The starting design is a helical minibinder of 84 residues, set against a polyketide cyclase from a Chloroflexota bacterium. Every structure here is computed, and every statement about binding rests on a prediction of the interface rather than a measurement.

Target sequence: MAKHERSLDSTAPPERVWRLWSDVSTWPRWNPDVLAISLAGPFASGTHGSMTTKAGGTHQIELADVRPGQAFTLVTAPVPLSTFSFECRIAPGGQGSRISQGVSMRGPLGWLFSGMMGERMAEGFKPVLQGLSQAAQAS

Starting binder sequence: NKDKKEALKIAKKLEKSDNKSLAKFAKDLRKEIKKTKFSDKEYKQLLKLAKYLESIDEQGTTDEEFMSPEGRDKFFEFIFKNLP

The two are predicted to dock like this:
């Protein structure tokens, strides 16, 4: 379970949300933090890629635990001695979807980065989820 | 390892800081460095972190300032710009 998480109720159906989330070429359009992202393969567990964010520069990424239509984890190690796992989920809920994004930090200094940065990072997940929901509603 | 010894020295100094959150982080950092064997590159990164915390203390940054949204943003910027 991610320690720092945000959720949003969207009227968009789960399959529309998944179509956008699993197509990384769309991310710069709806995700305010992403400047560029690419994958060296399909949207599947074990696929590596690269992502450039406004705040953190360019980082190597890896997909894990991909459950089509339901969930994926994006793994990166942007800082020493800690691995960040961004856990993304879609569930049916209400009249559409309940979507969530969280982060967990592992490694010898995971506790330090979680304590200083975890909730600050999670505050940034709200606009990301809002952008995704709005894009899924408009498609 | 020179970087390990220097990082431990800085952490021990910072454990006595009036900035309570900084002192706690320094104490936990020292404990982790003692119990975990790191690579030479990792010790260099740990030293950079320790020096950052030392600069925060030397600037007279209060606990409230360090743990504020602005202080956390500065820590975030330091980590992502200086440690990779």

The binder covers a largely hydrophobic patch. Its fifth helix lays Phe75, Phe76, Ile79 and Phe80 across the target's helical Phe113, Met116, Met117 and Met121 and nearby loops and strands, with Asp73 forming a salt bridge to target Arg120. From the second helix, Phe25, Leu29 and Glu32 meet target Leu112, Leu109 and Pro108, respectively. The third helix rests on target Pro80 and Leu81, and the fourth on target Met116. Each variant carries one mutation in the binder and is compared with the parent sequence, the best design up to that point.

Leu29 to Lys is predicted to impair binding severely. The leucine, in the second helix, lies against target Leu109, and with lysine there the binder has no reliable modelled placement. A charged group is probably hard to accommodate beside this hydrophobic partner.

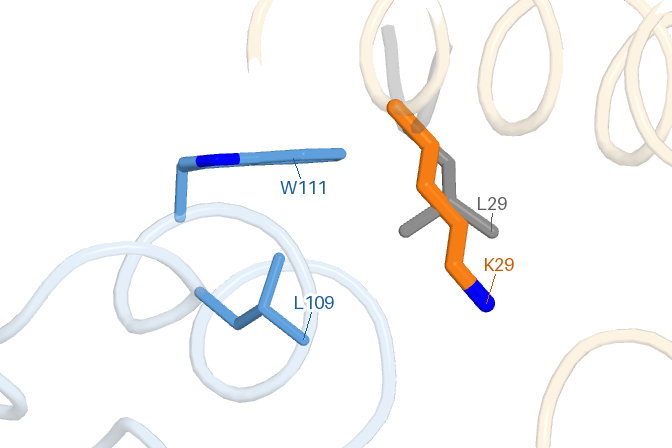
Leu29 to Lys near target Leu109 and Trp111, with the variant overlaid on the earlier pose, the old side chain in gray, the new one in orange and target residues in blue. These views use one predicted model apiece and draw its polar contacts as dashes; the discussion ignores those that don't recur across predictions.

Asp73 to Glu leaves predicted binding essentially unchanged. The longer acid keeps the salt bridge from the fifth helix to target Arg120, though the aspartate's packing against that residue goes, as do some hydrophobic contacts elsewhere. The flexible arginine seems able to pair with either acid. The starting design remains the parent sequence.

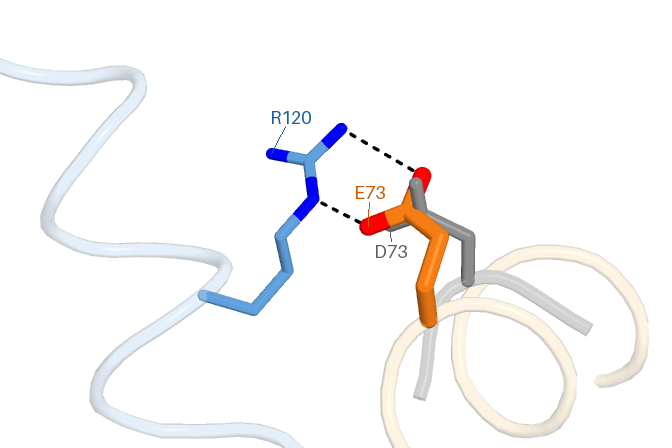
Asp73 to Glu beside target Arg120.

Phe76 to Gln is predicted to improve binding. The ring reaches from the fifth helix to target Ala55, Met117 and Met121, whereas glutamine keeps only Met117, and binder Leu29 and Phe80 also give up contacts with target Leu109 and His59, respectively. These losses do not explain the gain, although a slimmer, polar side chain may fit more easily here. Gln76 joins the parent sequence.

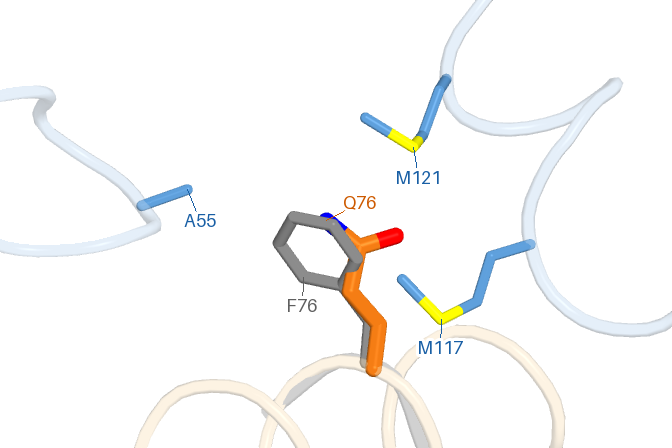
Phe76 to Gln with target Ala55, Met117 and Met121.

Phe75 to Leu, one residue earlier, is predicted to impair binding. Phenylalanine spans target Leu112, Phe113, Met116 and Met117, while leucine reaches only Met116. The binder shifts, and its Arg72 loses a hydrogen bond to the backbone of target Gly115. New contacts from the second helix evidently do not compensate, suggesting that this site needs the breadth of a ring as well as hydrophobicity.

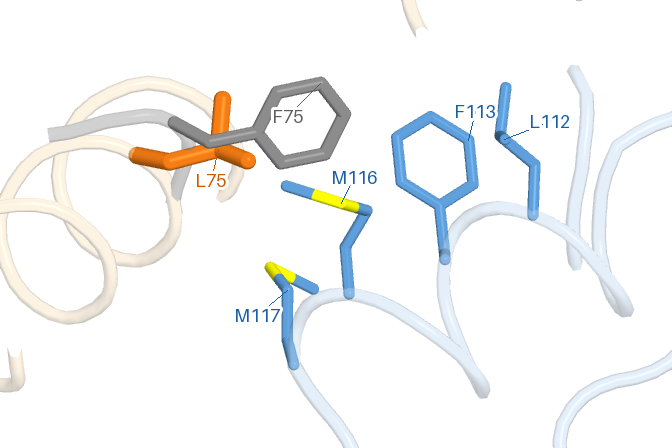
Phe75 to Leu among target Leu112, Phe113, Met116 and Met117.

Leu83 to Trp makes no appreciable difference to predicted binding. In the binder's C-terminal tail, leucine touches target Pro80. Tryptophan extends that contact to target Pro78 and Val79 and forms a hydrogen bond to the Pro78 backbone. Extra contact from a loop near the chain's end apparently counts for little, and the leucine stays.

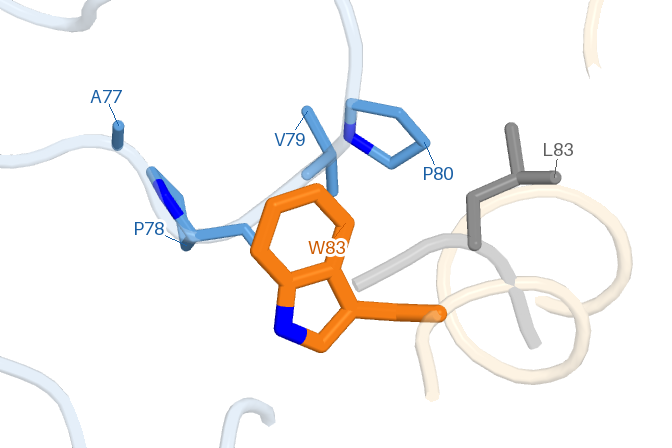
Leu83 to Trp alongside target Ala77, Pro78, Val79 and Pro80.

With Phe80 to Leu, the prediction is for impaired binding. This fifth-helix ring sits among target Gly56, Pro78, Val79, Phe84 and Met117, and leucine holds no lasting contact with the target at all. The smaller side chain probably cannot reach far enough into a site that joins the target's loops, strand and helix.

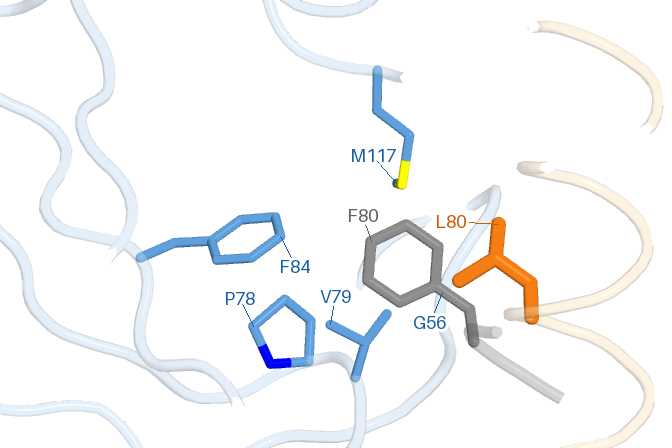
Phe80 to Leu with target Gly56, Pro78, Val79, Phe84 and Met117.

Glu32 to Lys has little effect on predicted binding. Both side chains extend from the second helix to lie against target Pro108. Since the charge can be reversed, the contact probably relies on the methylene groups the two residues share. The parent sequence keeps its glutamate.

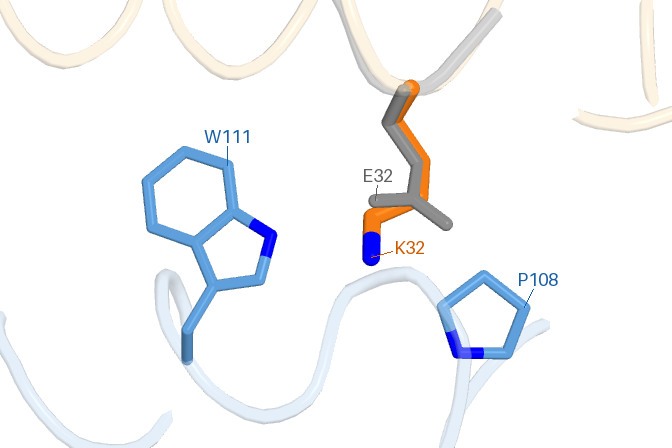
Glu32 to Lys near target Pro108 and Trp111.

For Arg72 to Val, the prediction is improved binding. Arginine touches target Met116 and Arg120 and hydrogen bonds to the backbone of target Gly115. Valine gives up that bond but keeps both packing partners and adds target Met117, while the binder's second helix gains contacts with target Leu109 and Leu112. A compact hydrophobic group plausibly suits the methionines, and it removes a positive charge from beside Arg120. Val72 is carried forward with Gln76.

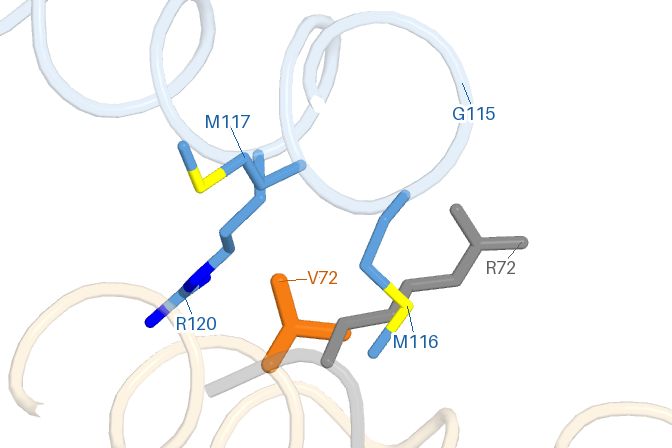
Arg72 to Val with target Gly115, Met116, Met117 and Arg120.

Leu49 to Phe is predicted to impair binding. From the third helix, leucine only grazes target Leu109 and Phe113. The ring makes fuller contact with both, but binder Pro84 loses its contact with target Val79. The added bulk may disturb the packing around it, though the contacts give no clear cause.

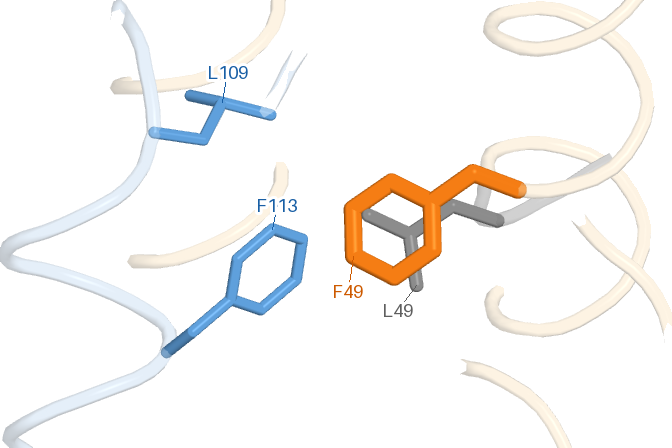
Leu49 to Phe facing target Leu109 and Phe113.

Pro84 to Asn, at the binder's C-terminus, is predicted to improve binding. Proline rests against target Val79, while asparagine merely brushes target Thr58. Elsewhere, binder Leu49 now settles against target Phe113. Because the new residue does so little directly, the benefit may come from freeing the tail of proline's backbone constraint. The parent sequence now holds Val72, Gln76 and Asn84.

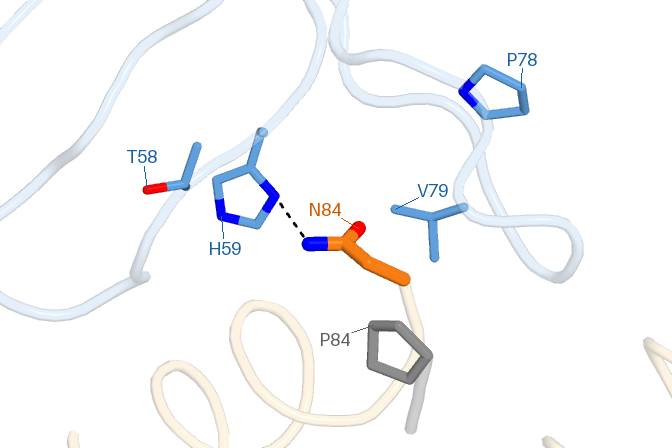
Pro84 to Asn near target Thr58, His59, Pro78 and Val79.

Ile79 to Asp is predicted to impair binding. Isoleucine, in the fifth helix, lies against target Phe113 and Met117, and aspartate finds no stable partner. The binder moves to a different position and loses the salt bridge between its Asp73 and target Arg120. The likely cause is the cost of burying a carboxylate against nonpolar side chains.

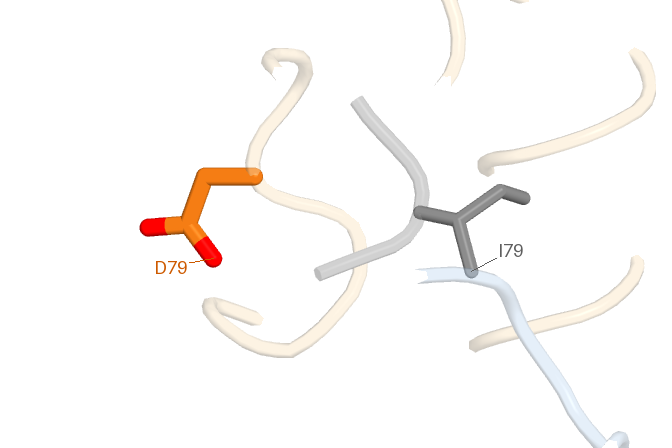
Ile79 to Asp, with the earlier binder overlaid on the new pose and no target residue near enough to be drawn.

Ile56 to Val brings a large predicted impairment in binding. Neither residue at this third-helix position keeps contact with the target, so the effect appears indirect. Binder Asp28, Glu32 and Leu49 lose their contacts with target Leu112, Leu109 and Phe113, respectively, while the fifth helix gains others. The missing carbon may alter how the binder's helices fit together, but that is conjecture.

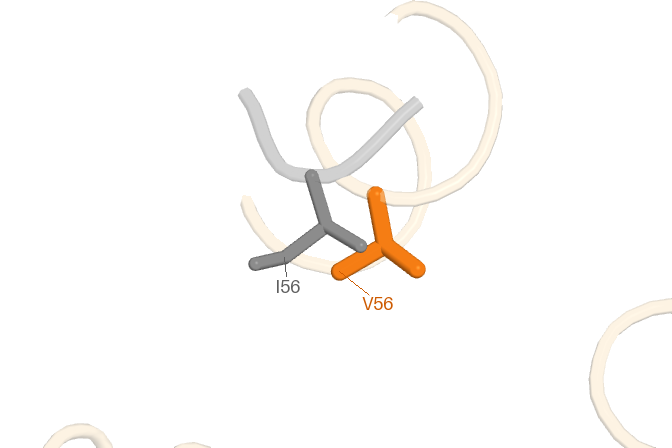
Ile56 to Val, with no target residue close enough to be drawn.

After Ser17 to Val, predicted binding is about the same. The position lies in a binder loop, where neither side chain engages the target, and the contacts elsewhere hold. There seems to be nothing here for a hydrophobic group to gain, and serine is retained.

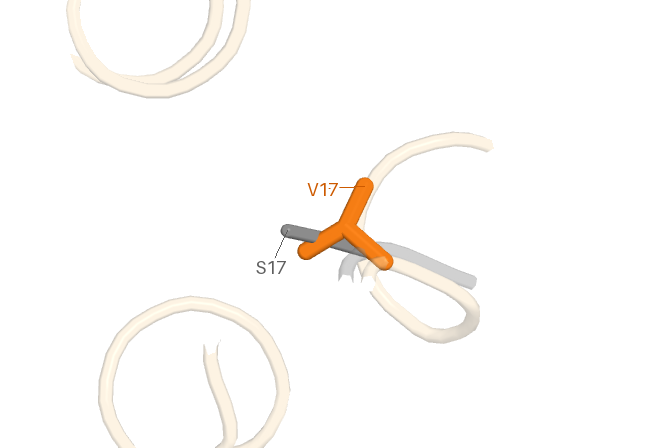
Ser17 to Val, with no target residue within drawing range.

Glu77 to Asp is predicted to impair binding sharply. Glutamate makes only glancing contact with target Ala55, and aspartate makes none that persists. Binder Leu29, Leu49 and Lys81 lose their contacts with target Leu109, Phe113 and Gly56, respectively, though binder Phe80 and Leu83 gain some. The lost touch on Ala55 hardly explains so large an effect. Aspartate is less favorable in helices and may unsettle the fifth helix at this position.

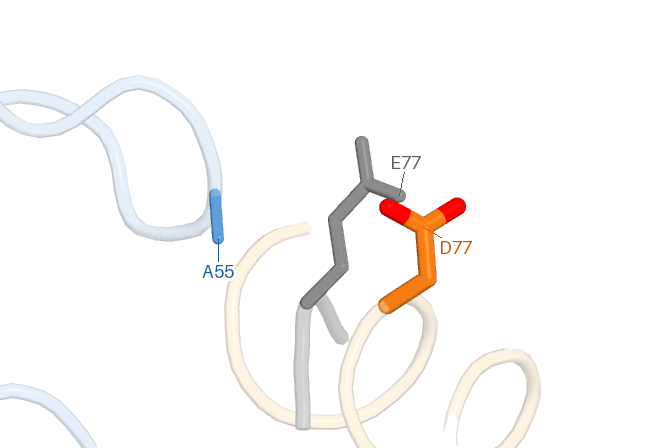
Glu77 to Asp near target Ala55.

With Glu32 to Asp, binding is predicted to be strongly impaired. In this parent sequence the glutamate lies along target Pro108 and Leu109. Aspartate leaves both and hydrogen bonds to target Trp111 instead. Together with the tolerance of lysine in an earlier parent sequence, this suggests that length matters more than charge here, and that the new hydrogen bond is a poor exchange for nonpolar contact.

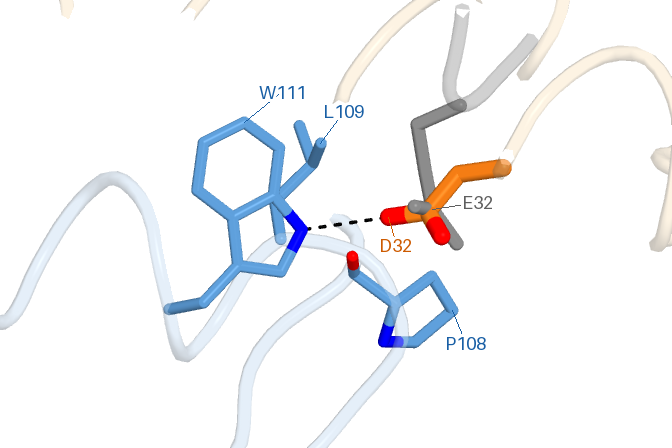
Glu32 to Asp with target Pro108, Leu109 and Trp111.

Phe80 to Thr is predicted to impair binding by a wide margin. The ring now nestles against target Gly56, His59, Phe84 and Met121, and the residue also makes a backbone hydrogen bond to His59. Threonine only skims target Ala55 and Gly56. As with leucine, a smaller side chain seems to leave the site unfilled, and threonine's polarity and low helix preference may add to the cost.

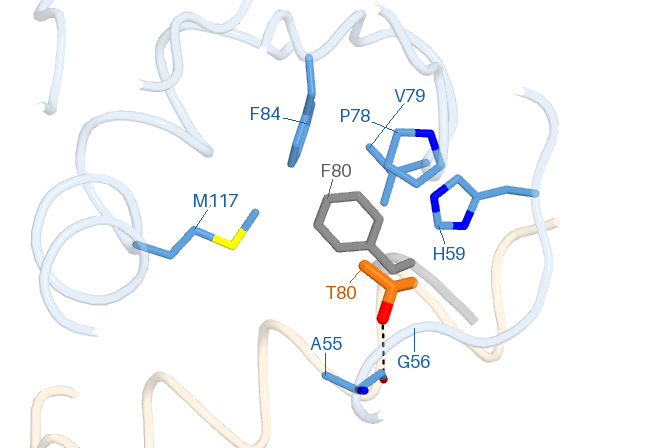
Phe80 to Thr with target Ala55, Gly56, His59, Pro78, Val79, Phe84 and Met117.

Phe25 to Tyr is predicted to impair binding. Either ring in this second-helix position touches target Leu112 and Met116, and tyrosine adds a hydrogen bond to the backbone of target Gly115. However, binder Asp28, Leu29 and Leu49 come away from target Leu112, Leu109 and Phe113, respectively. Making room for the hydroxyl may cost more in neighboring packing than the bond returns.

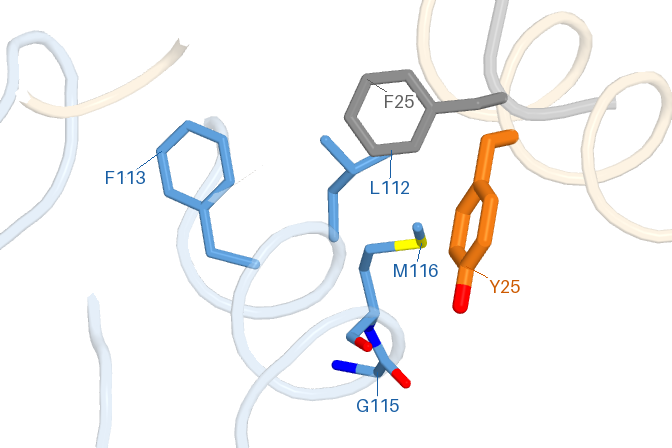
Phe25 to Tyr with target Leu112, Phe113, Gly115 and Met116.

Glu42 to Ala leaves predicted binding much as it is. Glutamate extends from the third helix onto target Pro80 and Leu81, which alanine scarcely reaches, while binder Asn84 gains a backbone-to-backbone hydrogen bond with target Pro78. Either the glutamate contributes little or the new bond offsets its loss. The mutation is not adopted.

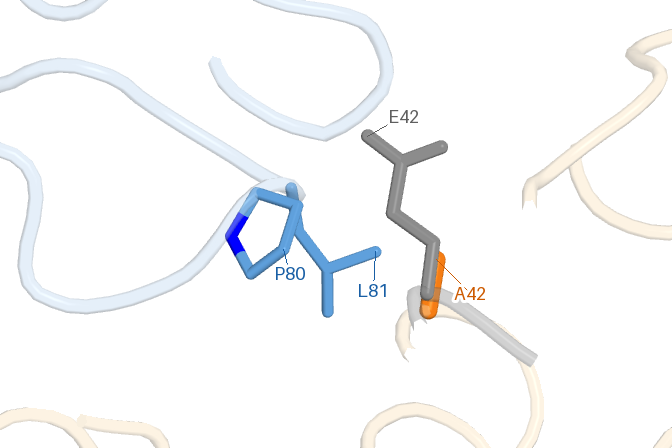
Glu42 to Ala beside target Pro80 and Leu81.

The best design overall combines Phe76 to Gln, Arg72 to Val and Pro84 to Asn. It is predicted to bind far better than the starting design, and its interface is modelled with confidence.

Final binder sequence: NKDKKEALKIAKKLEKSDNKSLAKFAKDLRKEIKKTKFSDKEYKQLLKLAKYLESIDEQGTTDEEFMSPEGVDKFQEFIFKNLN

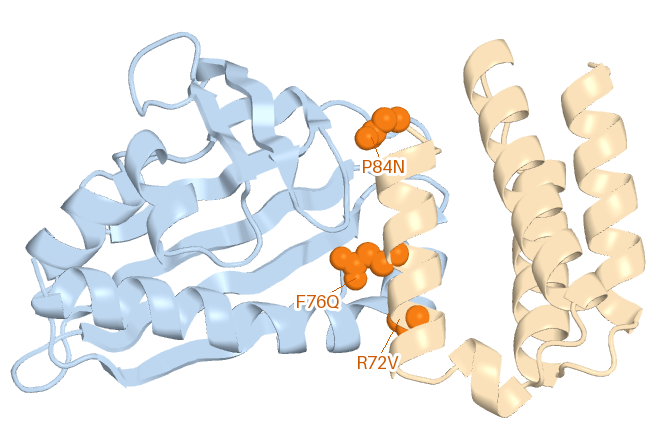
The whole final complex, with the target in pale blue, the binder in pale orange and the side chains that differ from the start as orange spheres.

The predictions favor a close hydrophobic fit over the target's helical surface from Leu109 to Met121. In the binder, that means phenylalanine at 75 across target Phe113, Met116 and Met117, phenylalanine at 80 against target His59, Phe84 and Met121, and aliphatic side chains at 29 and 79. Binder position 25 does better with phenylalanine than tyrosine, and 49 with leucine than phenylalanine. Around this core, the favored binder residues are a compact valine at 72, glutamine at 76, asparagine at 84 and a long side chain of either charge at 32. Either acid at 73 can pair with target Arg120.

The predictions argue against placing charges at binder positions 29 and 79, shrinking the rings at 75 and 80, or shortening Glu32, Ile56 or Glu77, even though the last two have little or no contact with the target. Added bulk or an extra hydrogen bond is not enough in itself to improve predicted binding, and the fit across the hydrophobic patch appears to matter more.